# Designing a minibinder around a leucine on a DUF2489 protein

On the surface of a DUF2489 domain-containing protein from Gammaproteobacteria, a leucine sits at the end of a helix, next to a tryptophan. Our starting design, a 64-residue minibinder, surrounds it with hydrophobic side chains. All structures and outcomes here are computed, and no experiment backs them.

Target: MEKMSHAEYIEQLQHEAGRVAVATVAGNLDILEACWVLGPLLAQAELAPGDPDAHAIGQVCSELDGLPVGEARALWSSQALERLAPELESLKRWALQLAMPAIQSVAARFGV

Starting binder: VSEEDVAPFLRMGRRRSARLFRRLIEGGDLSPKGRRIVEEVLRRFRRRYPDDPDIAELLRQLAQ

Predicted starting complex, target first:
Amino acid sequence: MEKMSHAEYIEQLQHEAGRVAVATVAGNLDILEACWVLGPLLAQAELAPGDPDAHAIGQVCSELDGLPVGEARALWSSQALERLAPELESLKRWALQLAMPAIQSVAARFGV
Amino acid sequence: VSEEDVAPFLRMGRRRSARLFRRLIEGGDLSPKGRRIVEEVLRRFRRRYPDDPDIAELLRQLAQ
């Protein structure tokens, strides 16, 4: 029976983070959804303590908890989505300032 | 409610899902389909984590 080693699992997490980051830089993924996906991936990817990319992305990710980001949008009524739209737009602008440089770095570090 | 509907929340994990669902339930923000998805995900978590009081409470809140 073939098993994935721990090192192979970590490489898979890093590769997936790189893929998501590349898609985001290319404009193919919304930055809030990107941070929501990247936060957990980078937290598990065994990066050096205090990794600044994981930190910046994680800060944005922590503010998205409980919001209609990505596939979670399907749970929300249209009225609730409309009410939350200004907050989501504000978070998107903040994420572009705080996390986009980190996403670009993740794409360079793991995206090839 | 299909497997495709529930899978994202099963992957998200119990704690992140519970926080999301609590906000949706308490805010009155669930669509009718969203309610069905949340209920099914919570039932799956209940079976896997039978001692989790947050899951039990959320199911109770959905019931009334």

That leucine is the target's L75, and its neighbor is W76. Every edit is to the binder, and each design is compared with the parent, the best design so far.

## 1. L24M

L24, in the binder's second helix, rests against target L75 and W76. For L24M, predicted binding is lower. Methionine reaches the same residues, but binder M12 and R16 lose target W36, and binder L20 loses L75. The longer chain may nudge the helix out of place.

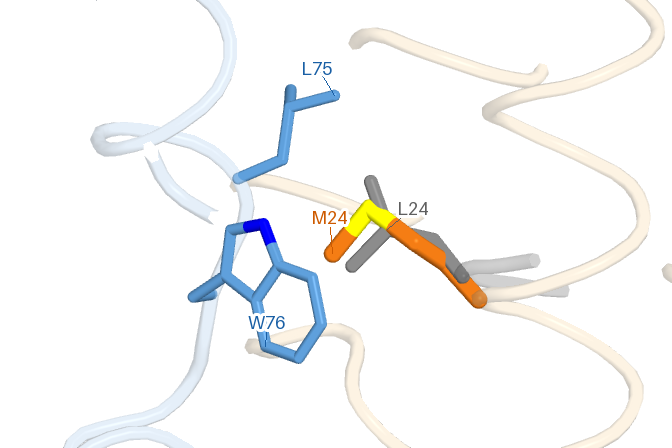
L24M beside target L75 and W76, with the old side chain gray, the new one orange and target residues blue. Throughout, dashed lines are the polar contacts of just the one model drawn; some don't hold up in repeat predictions, and the text doesn't count them.

## 2. R19K + L20M + D29I

In helix 2, R19 forms a salt bridge with target D65, and L20 touches G66 and L75. D29, in the following loop, meets target W76, S77 and A80 and pairs with R83. Together, the edits yield a binder predicted to grip much less firmly than the parent. K19 keeps its salt bridge and M20 trades L75 for A72, while I29 cannot pair with R83. No single edit can take the blame.

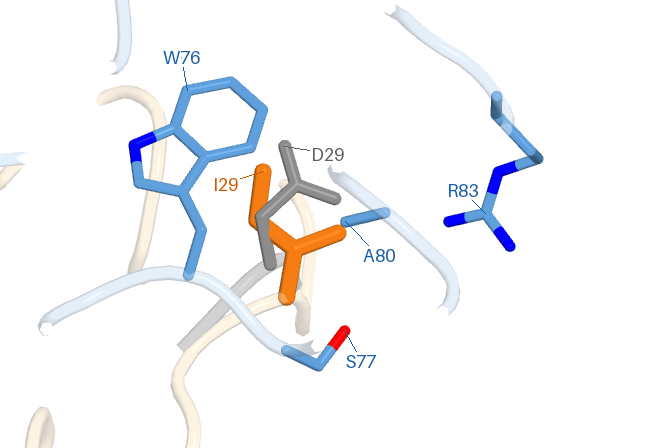
D29I with target W76, S77, A80 and R83.

## 3. F21K

F21, also in helix 2, leans on target L75. The sequence containing F21K is predicted to bind more loosely. Lysine makes no lasting target contact, and helix 1 loses contacts too. A charged side chain is probably a poor cover for a leucine.

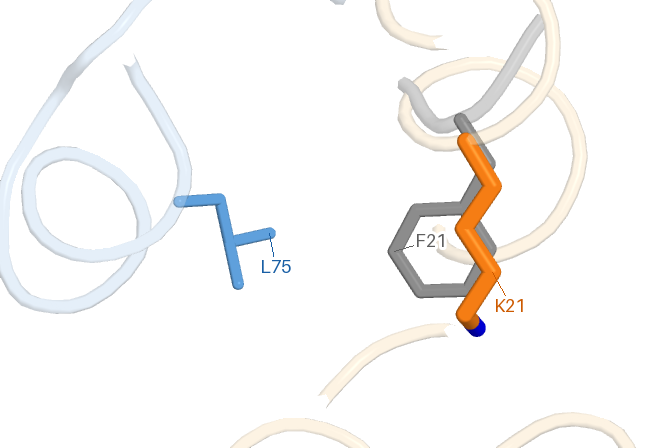
F21K near target L75.

## 4. F9H + R16Y + L30V

F9 in helix 1 touches target A72 and L75, R16 in helix 2 lies along W36 and P40, and L30 in the loop meets L75. For this trio, predicted binding is about steady, so the parent stays. H9 keeps only L75, and V30 just grazes the target. Y16 keeps W36, reaches D65 and hydrogen-bonds to the G66 backbone, so gains may offset losses.

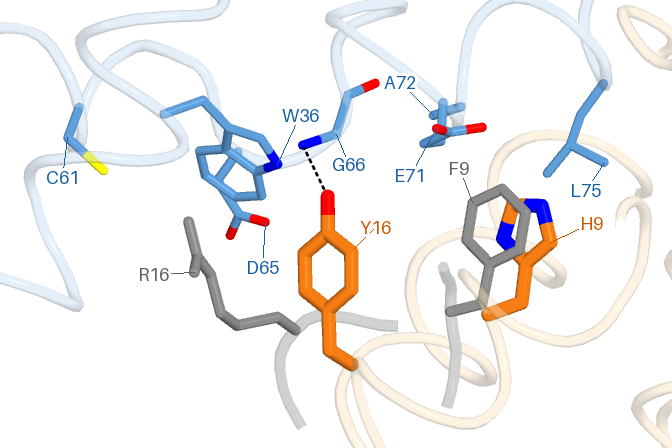
R16Y and F9H among target W36, C61, D65, G66, E71, A72 and L75.

## 5. L20M

L20 sits against target G66 and L75. Alone, L20M yields a binder expected to grip about as firmly as the parent, and it is not kept. Methionine again swaps L75 for A72, apparently a fair exchange. That points to R19K, D29I or the combination as the trouble in design 2.

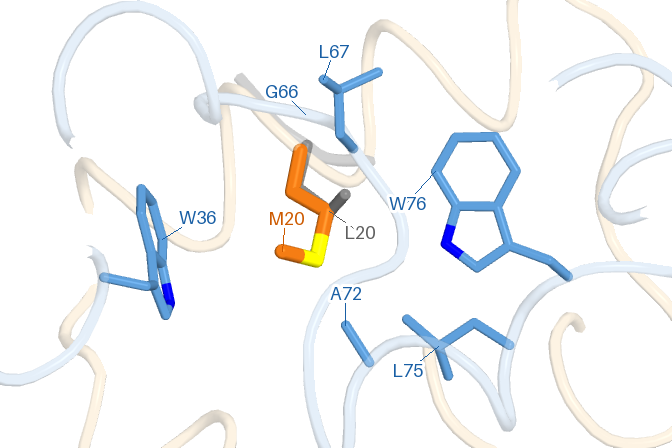
L20M with target W36, G66, L67, A72, L75 and W76.

## 6. L10I

L10, in helix 1, has no regular contact with the target. The sequence containing L10I binds with essentially unchanged predicted tightness. Isoleucine stays clear of the target too, which likely explains why the swap matters so little.

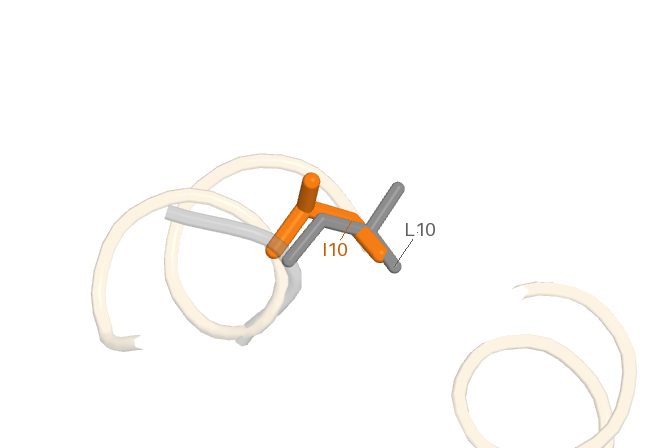
L10I, with no target residue close enough to draw.

## 7. F21Q

This edit again replaces the ring that leans on target L75. For F21Q, computed binding is lower. Like lysine, glutamine loses L75, and binder M12 slips off target W36. Since a neutral polar residue also falls short, the likely cause is the missing hydrophobic ring more than the charge.

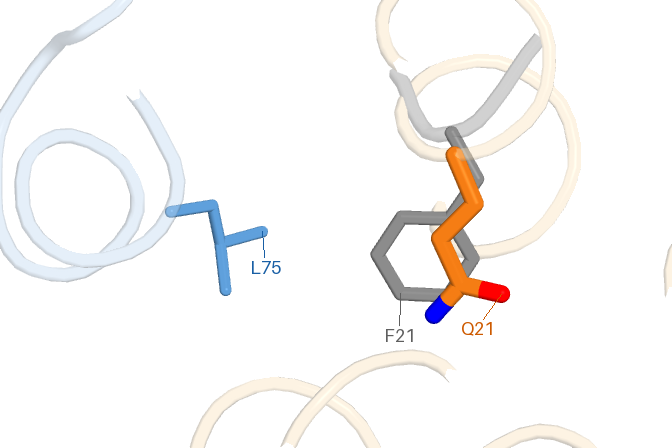
F21Q near target L75.

## 8. P8K + R16Y + D29K

P8 in helix 1 touches target E71, R16 lies along W36 and P40, and D29 pairs with R83. These edits yield a binder with a far weaker predicted grip. Its position on the target is too uncertain to read contacts from. Lysine at 29 could repel R83, but the edits are not separated here.

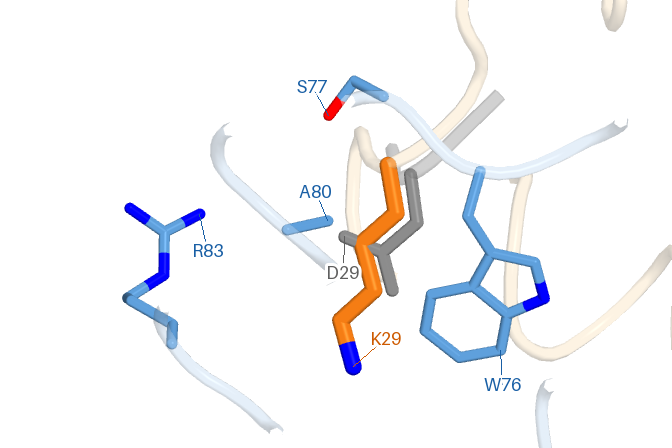
D29K with target W76, S77, A80 and R83.

## 9. V38Y

V38, in helix 3, is among the residues around target L75. The sequence containing V38Y is predicted to bind much more loosely, and no reliable binding arrangement emerges. Tyrosine is probably too big for the valine's space and may disturb the binder's own core.

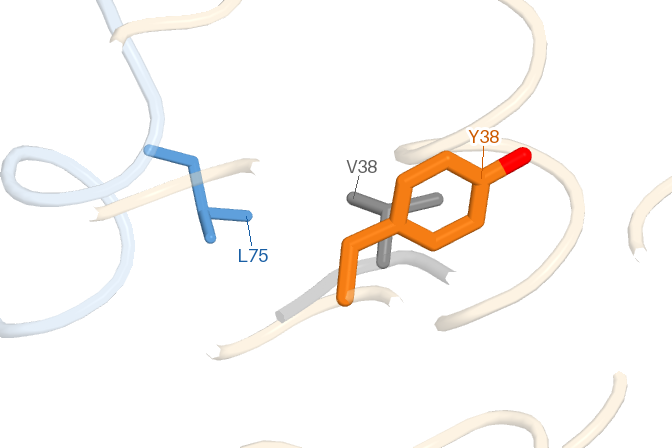
V38Y beside target L75.

## 10. L30F

L30 reaches from the loop to target L75. For L30F, predicted binding is higher, and this design becomes the parent. The ring only brushes L75, W76 and S77, while binder L20 shifts from L75 to A72 and W76. The benefit may be indirect, coming from how the ring settles its neighbors.

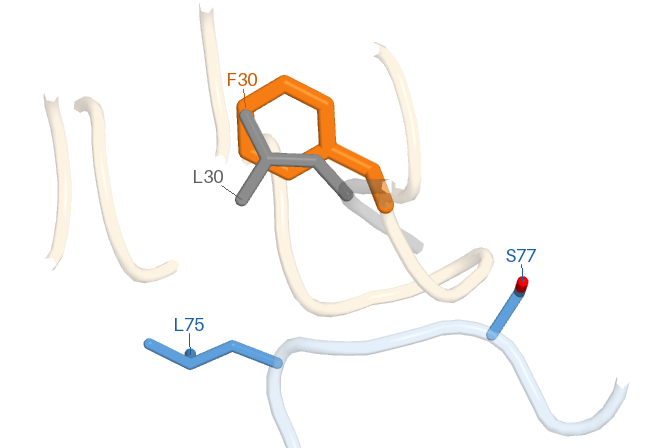
L30F with target L75 and S77.

## 11. R19L

R19 lies against target D65 and forms a salt bridge with it. R19L yields a binder predicted to grip less firmly than the new parent. Leucine still touches D65 but cannot answer its negative charge, so the lost salt bridge is the likely cost.

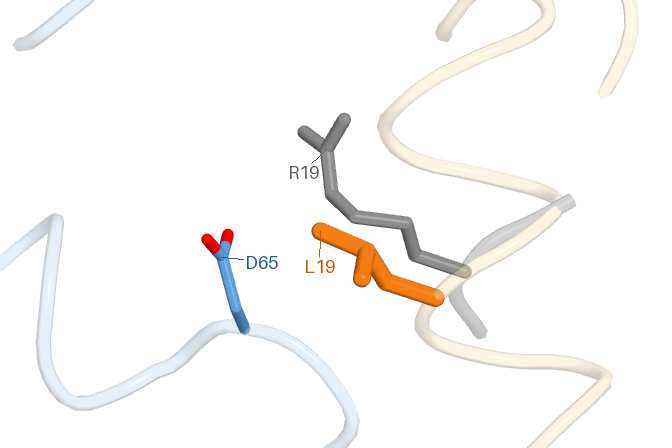
R19L beside target D65.

## 12. F9L + R23F + L24W

F9 touches target A72 and L75, R23 in helix 2 meets G66, and L24 rests against L75 and W76. The sequence containing all three edits is expected to bind far more loosely. The model cannot place it with confidence. Adjacent new rings may overcrowd helix 2, though F9L could contribute as well.

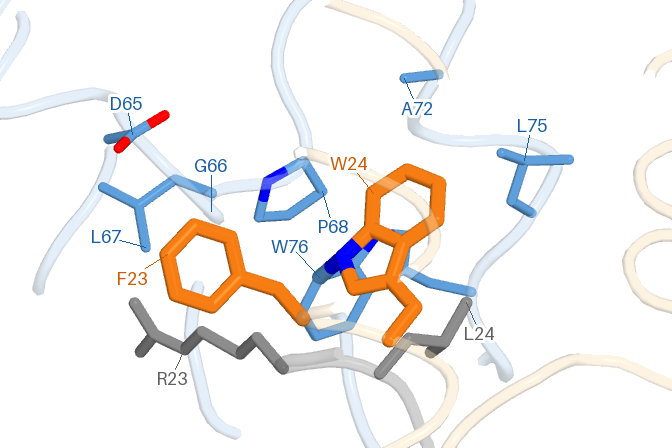
R23F and L24W among target D65, G66, L67, P68, A72, L75 and W76.

## 13. R16K + L20V + L24K

Along helix 2, R16 touches target W36 and P40 and hydrogen-bonds to the W36 backbone. L20 meets G66, A72 and W76, and L24 meets L75 and W76. For these edits, predicted binding is much lower, with no dependable model of the complex. Shorter reach at 16 and 20, or a charge beside hydrophobic residues at 24, could each be responsible.

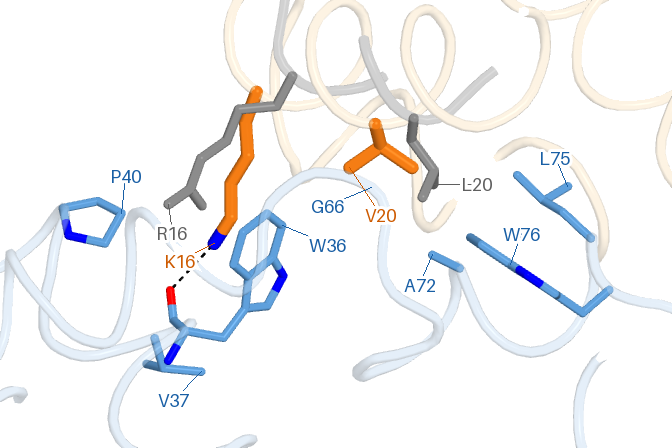
L20V and R16K with target W36, V37, P40, G66, A72, L75 and W76.

## 14. L20Y

L20 nestles among target G66, A72 and W76. L20Y yields a binder whose computed grip is far weaker than the parent's. Yet tyrosine keeps those contacts, adds W36 and L67, and hydrogen-bonds to the L67 backbone. The contacts don't explain the drop; perhaps the rigid ring strains a space that accepted flexible methionine.

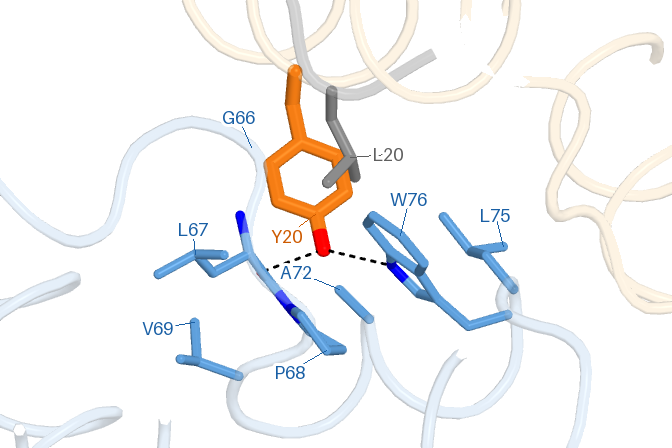
L20Y among target G66, L67, P68, V69, A72, L75 and W76.

## 15. D29A + S31N + P32A

In the loop, D29 touches target A80, pairs with R83 and shares a backbone hydrogen bond with S77. S31 hydrogen-bonds to the backbone of A74 and L75, and P32, which begins helix 3, is off the interface. The sequence containing these edits is predicted to bind more tightly and becomes the parent.

A29 touches W76 and keeps the backbone bond to S77. N31 lies against W76 and hydrogen-bonds along the backbone from A74 to W76, while A32 stays clear. A closer loop fit may explain the gain, though the credit cannot be divided. The R83 salt bridge is evidently dispensable in this setting.

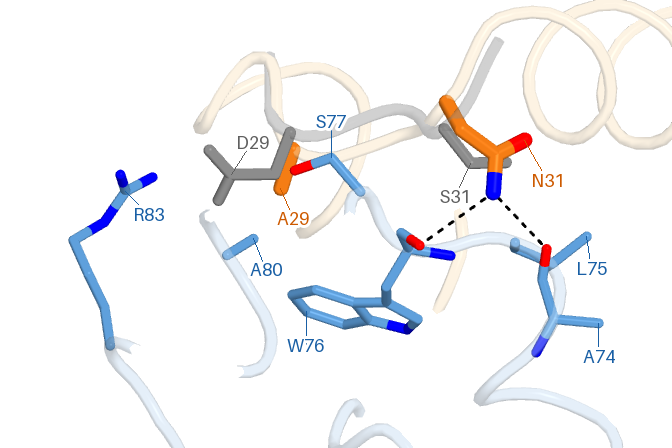
D29A and S31N with target A74, L75, W76, S77, A80 and R83.

## 16. L24G

L24 still rests against target L75 and W76. For L24G, predicted binding is higher, making this the parent. Glycine hardly reaches W76, but binder F30 now sits firmly against L75 and W76, and binder L20 gains target L67. Removing the side chain seems to make room for the ring at 30, which fits the idea that methionine crowded this spot.

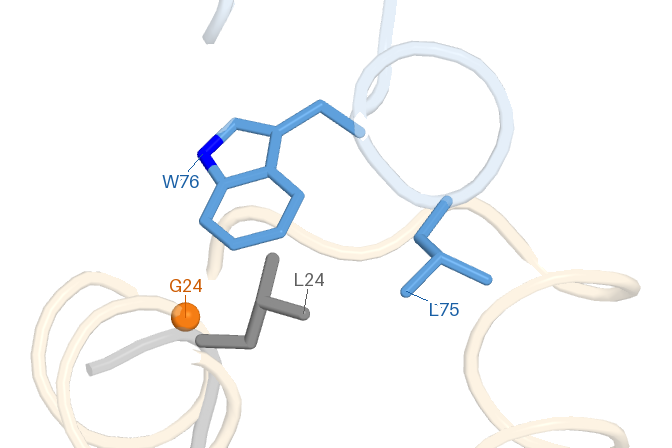
L24G beside target L75 and W76.

## 17. F9Y + R14V + F30L

F9 touches target A72 and L75, R14 in helix 2 is off the interface, and F30 covers L75 and W76. The edits yield a binder predicted to grip about as firmly as the parent, which stays. Y9 keeps the same partners, V14 touches no target residue, and L30 holds L75 but loses W76. Either the ring at 30 matters less by now or the other edits compensate.

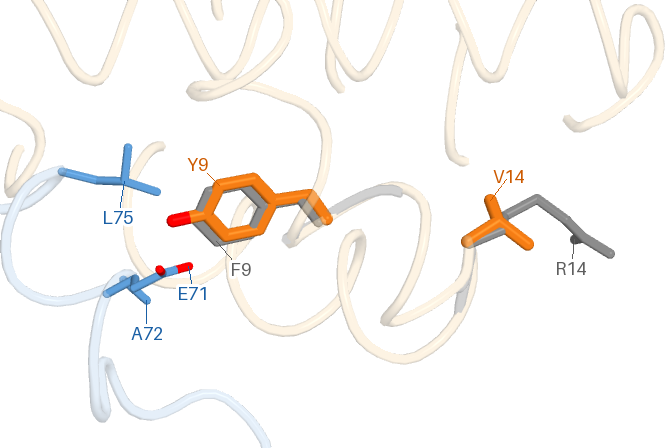
F9Y and R14V, with target E71, A72 and L75.

## What this target wants

The best design is number 16, which carries L24G + D29A + L30F + S31N + P32A. Its interface is modelled with confidence, and its predicted binding is far stronger than the starting design's.

Final binder: VSEEDVAPFLRMGRRRSARLFRRGIEGGAFNAKGRRIVEEVLRRFRRRYPDDPDIAELLRQLAQ

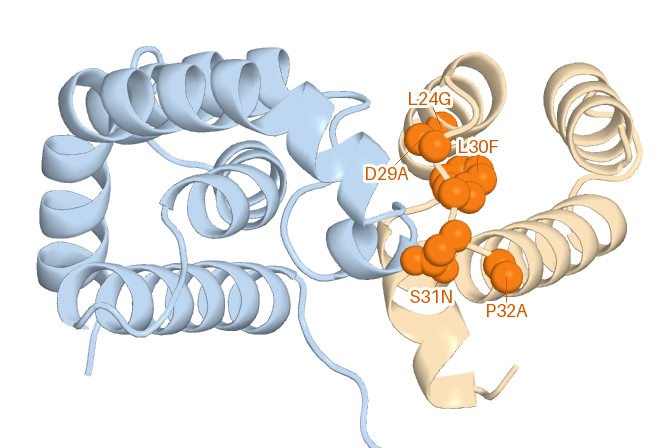
The final complex, with the target pale blue, the binder pale orange and the changed side chains as orange spheres.

The predictions favor a hydrophobic cradle for target L75, built from binder F9, F30, I37 and V38, with phenylalanine kept nearby at 21. They also favor a loop that follows the target backbone from A74 to S77, with alanine at 29 and asparagine at 31, tested only together with A32. With that loop in place, glycine beats leucine at 24.

Binder position 20 suits leucine, which meets target L67, A72 and W76, and it tolerated methionine in the starting design. Position 19 prefers a positive charge facing D65. Binder M12 and R16 cover target W36, and R23 ends up paired with E87, though no single edit tests those three.

The predictions argue against tyrosine at 20 or 38, polar residues at 21, leucine at 19 and methionine at 24. Around L75 and W76, they reward a close fit more than added bulk.